Designing a minibinder for the ATP synthase epsilon chain

The target was the ATP synthase epsilon chain from Alphaproteobacteria: MTKIRLEIISPEKTLANLEVTMAVLPGEGGEFGVLFGHENYITTITPGVINVYQDEAITEKYIVSAGTVKVTSELCTVIIDEAVSADKINFEQFESRLAETIREMEKESSEIVKDELKDEIKYLEEALKFRV

The starting minibinder was: MSLVEEVYEEMKKYDDIEDIKEAAIKLVAKKGKDYPGIIFQIYREGDELYFILYVDGIYIFIVRDGKVEKLEIKER

Predicted complex (target, then binder):
């Protein structure tokens, strides 16, 4: 078996379910890449981009919120609150949402809630980098 | 040539840190499917990049000032 199955799951829906040569994910300490055949492990991701490879070509890009990744020999499951395919971003909505989220963070006194809002800001900023 | 040596030789073809990173990633995508259980990790520290390849051992490729150094870590 030369491919690993990538599942990207949010509470509302499954965003991706495909066999890939390799996935590169935004880990806490930096990017990490997974291919088939590794022993099981669980780690976290930060807001950023998942690049899907078929052979040496990137064929899909997903912008993801922070979350958890479980890797088995044949399956990579990404569990996140939100994601968007790079080719489906509504830039105007994301810009408006970014501005609102920044305002919300500026009013917030809870450091825990502020940290959650910072993650959302990073997710939105990562998505907005794709504007042409 | 082993995967590790191929990655090292491919990385040495470039002198820009982002090009070196992309070269390593693409080579692993191309060749890594022949080696079950590969994972890699990328860390940055200041102006340096560390490409860590887990294959039949742990190999660290240190990118510093446009040059690539390869280290192998043996488990005991």
């Amino acid at each position: 078996m030369t491919k690993i199955r990538l599942e990207i799951i949010s509470p509302e829906k499954t965003l991706a379910n495909l066999e890939v040569t390799m996935a590169v994910l935004p880990g806490e300490g930096g990017e990490f890449g997974v291919l088939f055949g590794h022993e099981n492990y669980i780690t976290t991701i930060t807001p950023g981009v998942i690049n899907v490879y078929q052979d040496e070509a990137i064929t899909e890009k997903y912008i993801v919120s922070a979350g958890t990744v479980k890797v088995t020999s044949e399956l990579c499951t990404v569990i996140i609150d939100e994601a968007v395919s790079a080719d489906k971003i509504n830039f105007e909505q994301f810009e408006s949402r970014l501005a609102e989220t920044i305002r919300e963070m500026e009013k917030e006194s809870s450091e825990i809630v502020k940290d959650e809002l910072k993650d959302e800001i990073k997710y939105l900023e990562e998505a907005l980098k794709f504007r042409v | 040539m082993s995967l590790v040596e191929e990655v090292y030789e491919e990385m040495k073809k470039y002198d820009d840190i982002e090009d070196i990173k992309e070269a390593a990633i693409k080579l692993v995508a191309k060749k890594g499917k022949d080696y079950p259980g590969i994972i890699f990790q990328i860390y940055r520290e200041g102006d340096e990049l560390y490409f860590i390849l887990y294959v039949d051992g742990i190999y660290i490729f240190i990118v510093r000032d446009g040059k690539v150094e390869k280290l192998e870590i043996k488990e005991r």

All structures and outcomes described here were computed, and none has been measured experimentally.

The first variant combined I38V, I39M and V63I, and the modelled interaction got stronger. On the binder's first strand, methionine 39 kept isoleucine's contacts with target H38 and Y41 and exchanged V34 for F32. Loop residue 38 still lay against target L35, while 63 stayed off the interface. Binder G37 lost a backbone hydrogen bond to target F36, but binder F40 gained target V24 and F32, so closer hydrophobic packing may explain the gain. This variant became the template.

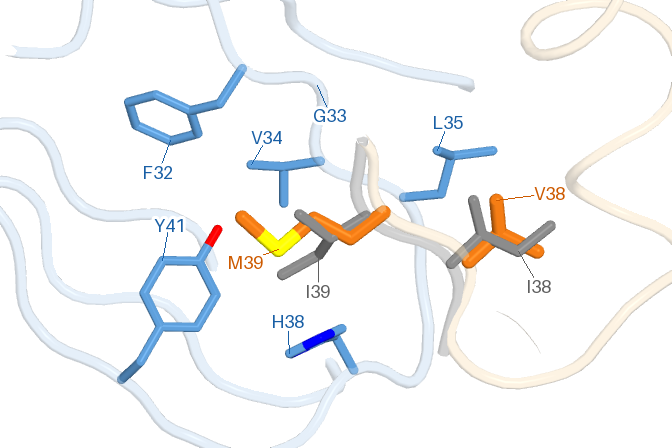
I39M and I38V near target F32, L35, H38 and Y41, with old side chains gray, new ones orange and target residues blue. In every panel, a dashed line is a polar contact in that particular model; the text goes by what most predictions agree on, which may be fewer bonds.

With E22M, V28I and G37D, computed binding went down. The contacts of 22 and 28, in the binder's second helix, were unchanged. Glycine 37 had only grazed a target loop, whereas aspartate hydrogen-bonded to the backbone of target E39 and sat near its negative charge. Repulsion may have outweighed the new bond.

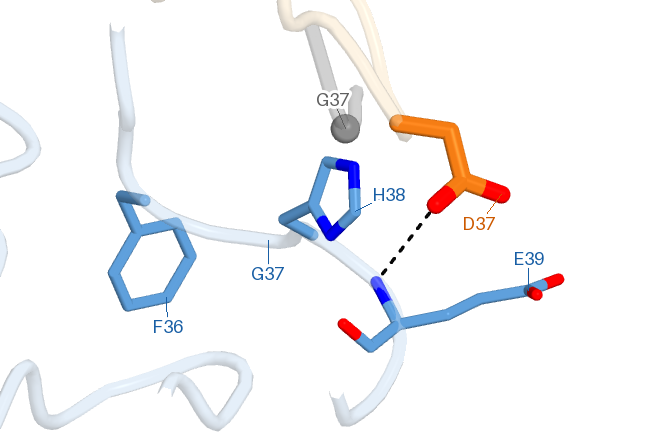
G37D beside target F36, G37, H38 and E39.

K26H, A29Y and K33Y, all in the second helix, made the modelled interaction much weaker, and no reliable placement was found. In the template, K26 brushed target E56, A29 nestled against target M22 and Y53, and K33 formed a salt bridge with target D55. Two tyrosines may have crowded this surface.

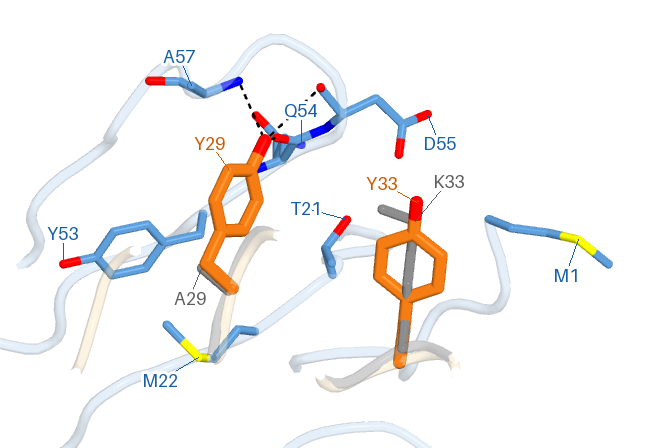
A29Y and K33Y near target M22, Y53 and D55.

Computed binding fell sharply with I25L, V28F and M39A. Residues 25 and 28 left target Y53 and L35, respectively, and both met target M22, which binder A29 lost. Alanine 39 kept only a faint contact with target H38. Binder V38 traded target L35 for a backbone hydrogen bond to H38, and the salt bridge to D55 disappeared, suggesting that the helix had shifted.

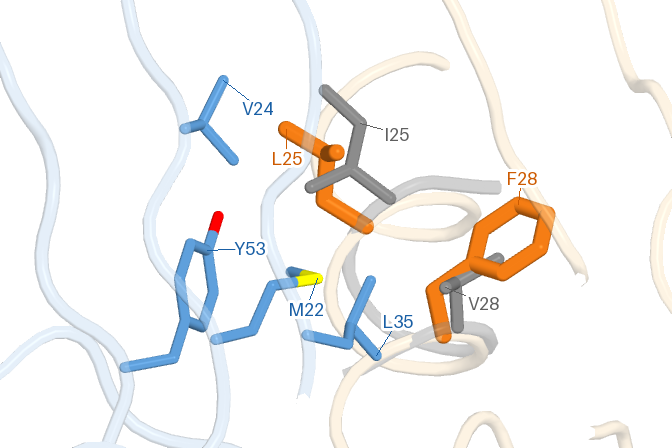
I25L and V28F among target M22, V24, L35 and Y53.

A29K, F40L and I42E also weakened the modelled interaction greatly, leaving the binding mode uncertain. Binder F40 had touched target M22, V24, F32 and G33, and the backbones of 40 and 42 had paired with target G33 and E31. Leucine offers less surface, glutamate could repel E31, and lysine is long for the space at 29; any of these could have contributed.

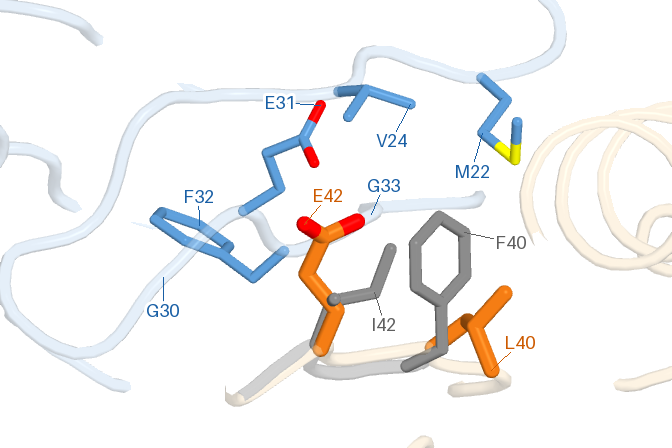
F40L and I42E laid onto the template's pose, near target M22, V24, E31, F32 and G33.

For K30F, G32P and M39Q, computed binding dropped steeply and the complex could not be placed with confidence. Binder K30 had rested against target E56, and G32 had skimmed target L35. Proline lacks the backbone NH that a helix uses, and glutamine may suit the aromatic neighbors of 39 less well than methionine.

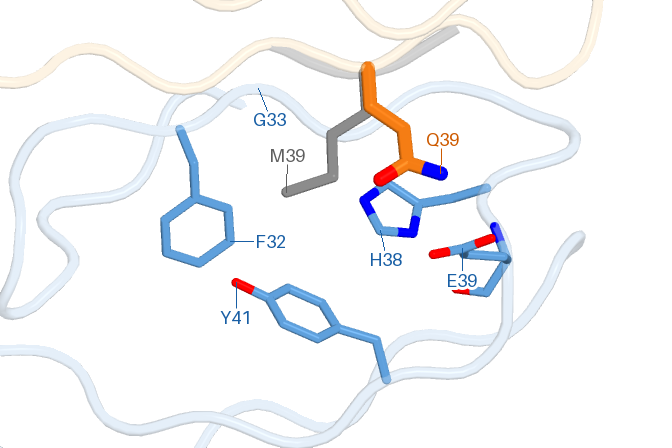
M39Q near target F32, H38 and Y41.

The pair V28R and I42M gave a far weaker modelled interaction, without a dependable pose. Arginine put a long, charged chain where valine had met hydrophobic target L35, a likely mismatch. Methionine could in principle keep the backbone bond to target E31, so its role was unclear.

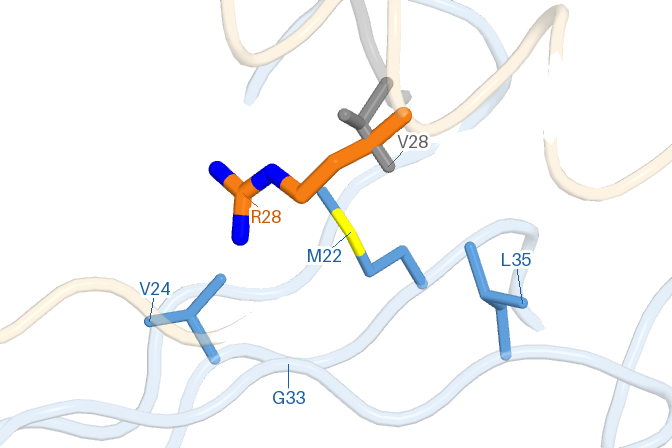
V28R near target M22, V24, G33 and L35.

A29Y with M39I sent computed binding far down, again with no trustworthy pose. Isoleucine 39 had been compatible with the starting interface, so suspicion falls mainly on tyrosine crowding target M22 and Y53.

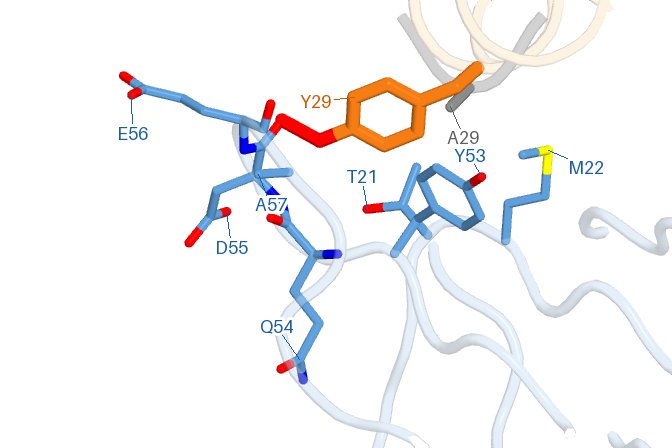
A29Y beside target M22, Y53 and their neighbors.

When K21I, E22F and Q41R were combined, the modelled interaction became much weaker. Isoleucine 21 gave up lysine's salt bridge with target E31 and found no lasting partner. Phenylalanine 22 only brushed target Y53 and I58, while arginine 41 settled against target F32. The lost charge pair is a plausible cause.

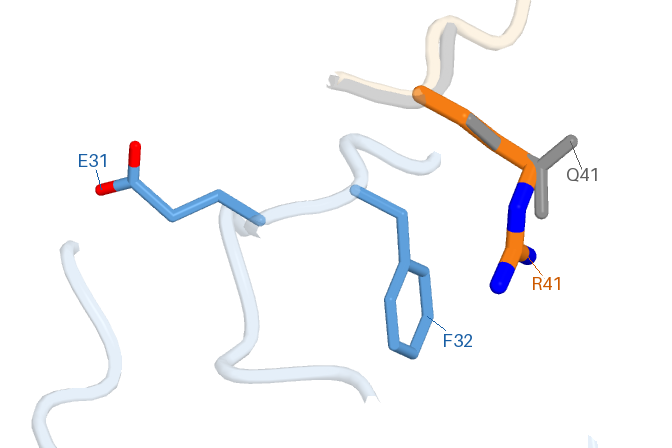
Q41R beside target E31 and F32.

K33R and F40Y lowered computed binding greatly. Arginine kept the salt bridge with target D55, and tyrosine kept all of phenylalanine's contacts while adding a hydrogen bond to target E31. Binder V38 and Q41 also gained contacts. These changes do not explain the loss, although a hydroxyl may be costly to bury in a hydrophobic site.

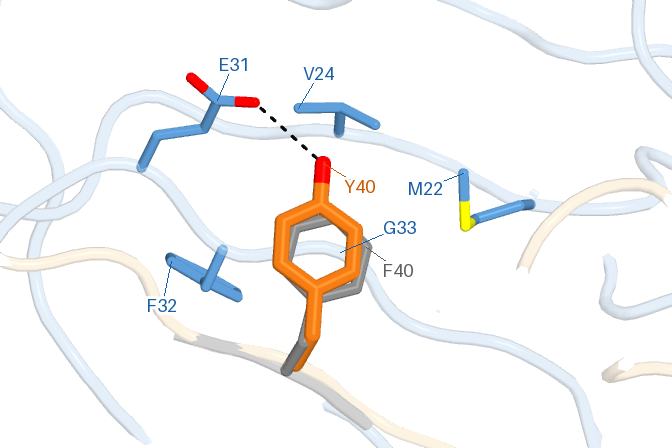
F40Y among target M22, V24, E31, F32 and G33.

The modelled interaction was far weaker with K21N, A29R and K33H, and no pose was convincing. The variant removed both lysines that had paired with target E31 and D55, and once more put a large side chain in place of A29.

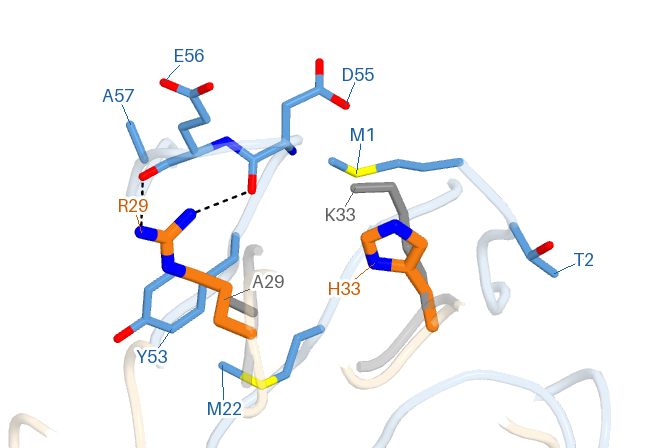
A29R and K33H near target M22, Y53 and D55.

V28M and A29F brought a large fall in computed binding. Phenylalanine spread from target M22 and Y53 to T21, Q54, E56 and A57, but methionine held target L35 only loosely. Binder G37 regained its backbone bond, while K30 lost target E56, K33 lost D55 and F40 lost F32. The ring may have wedged the helix away, gaining contacts at its neighbors' expense.

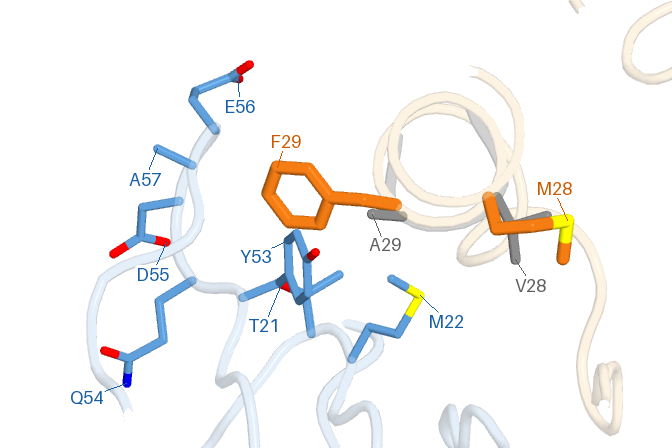
A29F and V28M near target T21, M22, Y53 and E56.

With K26N, G37Y and M39H, the modelled interaction got weaker. Residue 26 remained marginal, and tyrosine 37 leaned on target G37. Histidine 39 kept target H38 but lost F32 and Y41, and binder V38 lost target L35. Reduced hydrophobic packing may account for the decline.

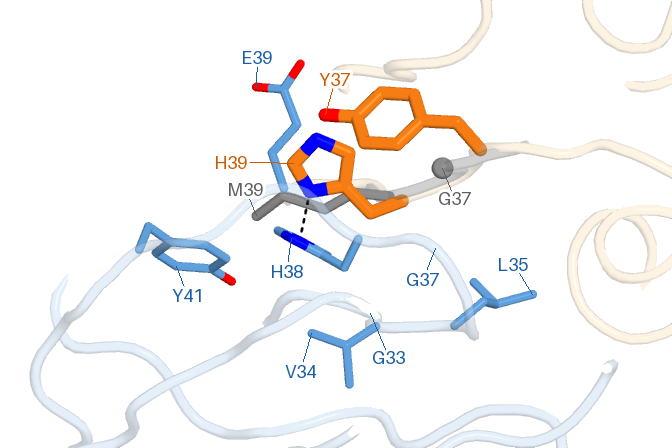
M39H and G37Y near target L35, G37, H38 and Y41.

Computed binding went far down with K21D, K30W and Q41R. Aspartate turned the attraction to target E31 into a meeting of like charges, the clearest liability. Tryptophan made only glancing contact with target D55 and E56, and arginine again lay against target F32.

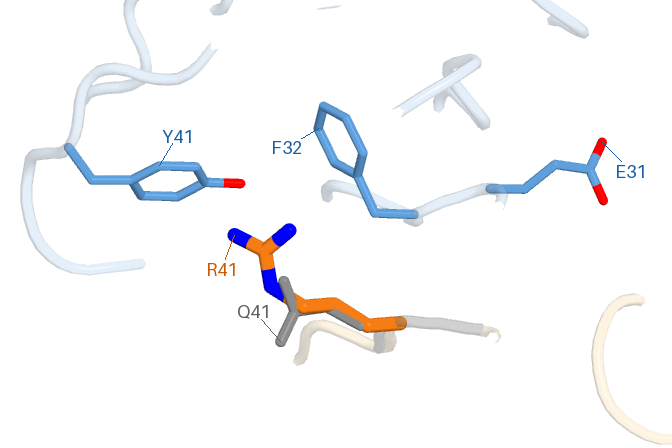
Q41R near target E31, F32 and Y41.

E6L, M39F and G57S left computed binding about the same. Residues 6 and 57 were off the interface. Phenylalanine 39 kept methionine's partners and added target G33 and V34, so a ring fitted here, though without evident benefit.

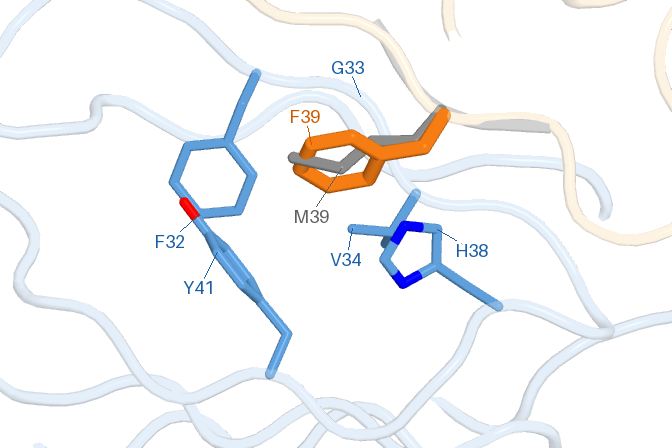
M39F among target F32, G33, V34, H38 and Y41.

Y43Q and L71V strengthened the modelled interaction. Residue 43 only grazed target G29 before and after, and 71, on the binder's fourth strand, had no lasting contact with the target. The contacts do not explain the gain. Both replacements entered the template.

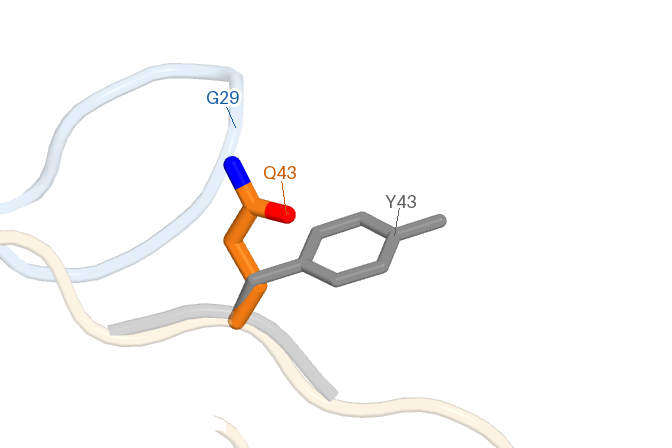
Y43Q beside target G29.

A29Y, M39E and F40D made computed binding plunge, and the binder had no reliable position. Besides enlarging 29, they put two acids where methionine and phenylalanine had covered target M22, V24, F32 and Y41, a largely hydrophobic surface where charges are probably costly to bury.

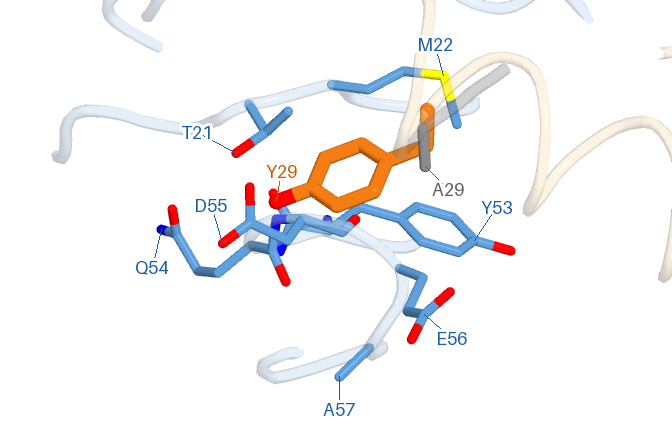
A29Y laid onto the template's pose, near target M22 and Y53.

The modelled interaction was essentially unchanged by I17L, Q41E and R64K. Residues 17 and 64 stayed clear of the target. Glutamate 41, like glutamine, only skimmed target E31 and F32, perhaps too distantly for its charge to matter.

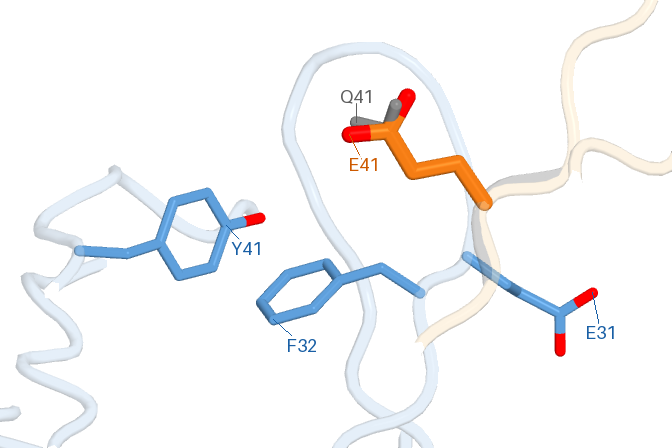
Q41E near target E31, F32 and Y41.

With K33N, M39Y and I42S, computed binding went up. Asparagine exchanged the salt bridge with target D55 for hydrogen bonds to the backbone of target T2 and T21. Tyrosine kept target H38, released F32 and Y41, and hydrogen-bonded to E39. Serine kept the backbone pairing with target E31 and added a side-chain bond to that backbone. Binder V38 lost target L35, but Q41 settled against target F32 and R44 formed a backbone bond with target G29. The richer hydrogen bonding may explain the gain, though no single replacement can be credited. All three were kept.

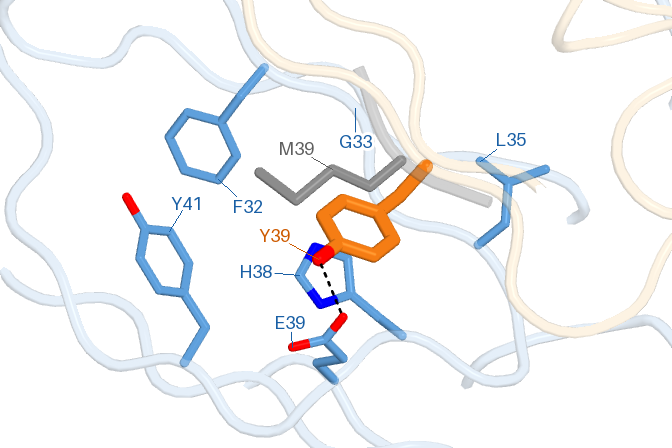
M39Y near target F32, H38, E39 and Y41.

That variant was the best overall, with a confidently modelled interface and far stronger predicted binding than the start. It carried K33N, I38V, I39Y, I42S, Y43Q, V63I and L71V, giving this sequence: MSLVEEVYEEMKKYDDIEDIKEAAIKLVAKKGNDYPGVYFQSQREGDELYFILYVDGIYIFIIRDGKVEKVEIKER

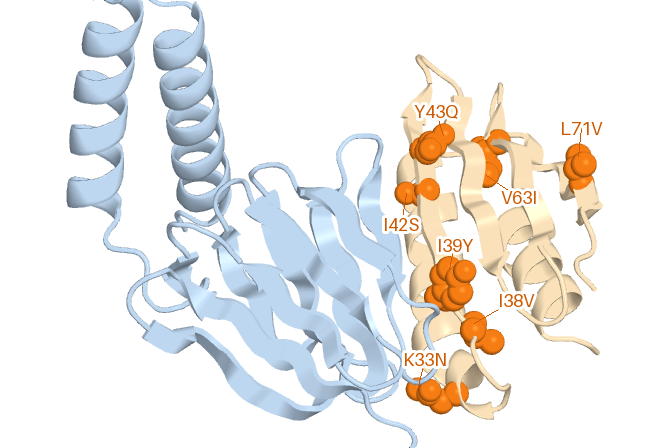
The final complex, with the target pale blue, the binder pale orange and side chains that differ from the start as orange spheres.

The predictions favor a binder that meets this target with a strand and a helix. The strand pairs through the backbones of 40, 42 and 44 with target G33, E31 and G29. It does best with phenylalanine at 40, against target M22, V24, F32 and G33, and accommodates serine at 42. Position 39 accepts methionine, phenylalanine or tyrosine beside target H38, with tyrosine also reaching E39.

On the helix, the predictions favor lysine at 21 for target E31, isoleucine at 25 for Y53, valine at 28 for M22 and L35, alanine at 29 for M22 and Y53, and lysine at 30 for E56. Position 33 can use lysine to reach target D55 or asparagine to reach the backbone of T2 and T21. They disfavor larger side chains at 28 and 29, loss of the positive charge at 21, substitutes for F40, an acid at 37 and proline within the helix. Since replacements always came in groups, each preference is an inference from combinations.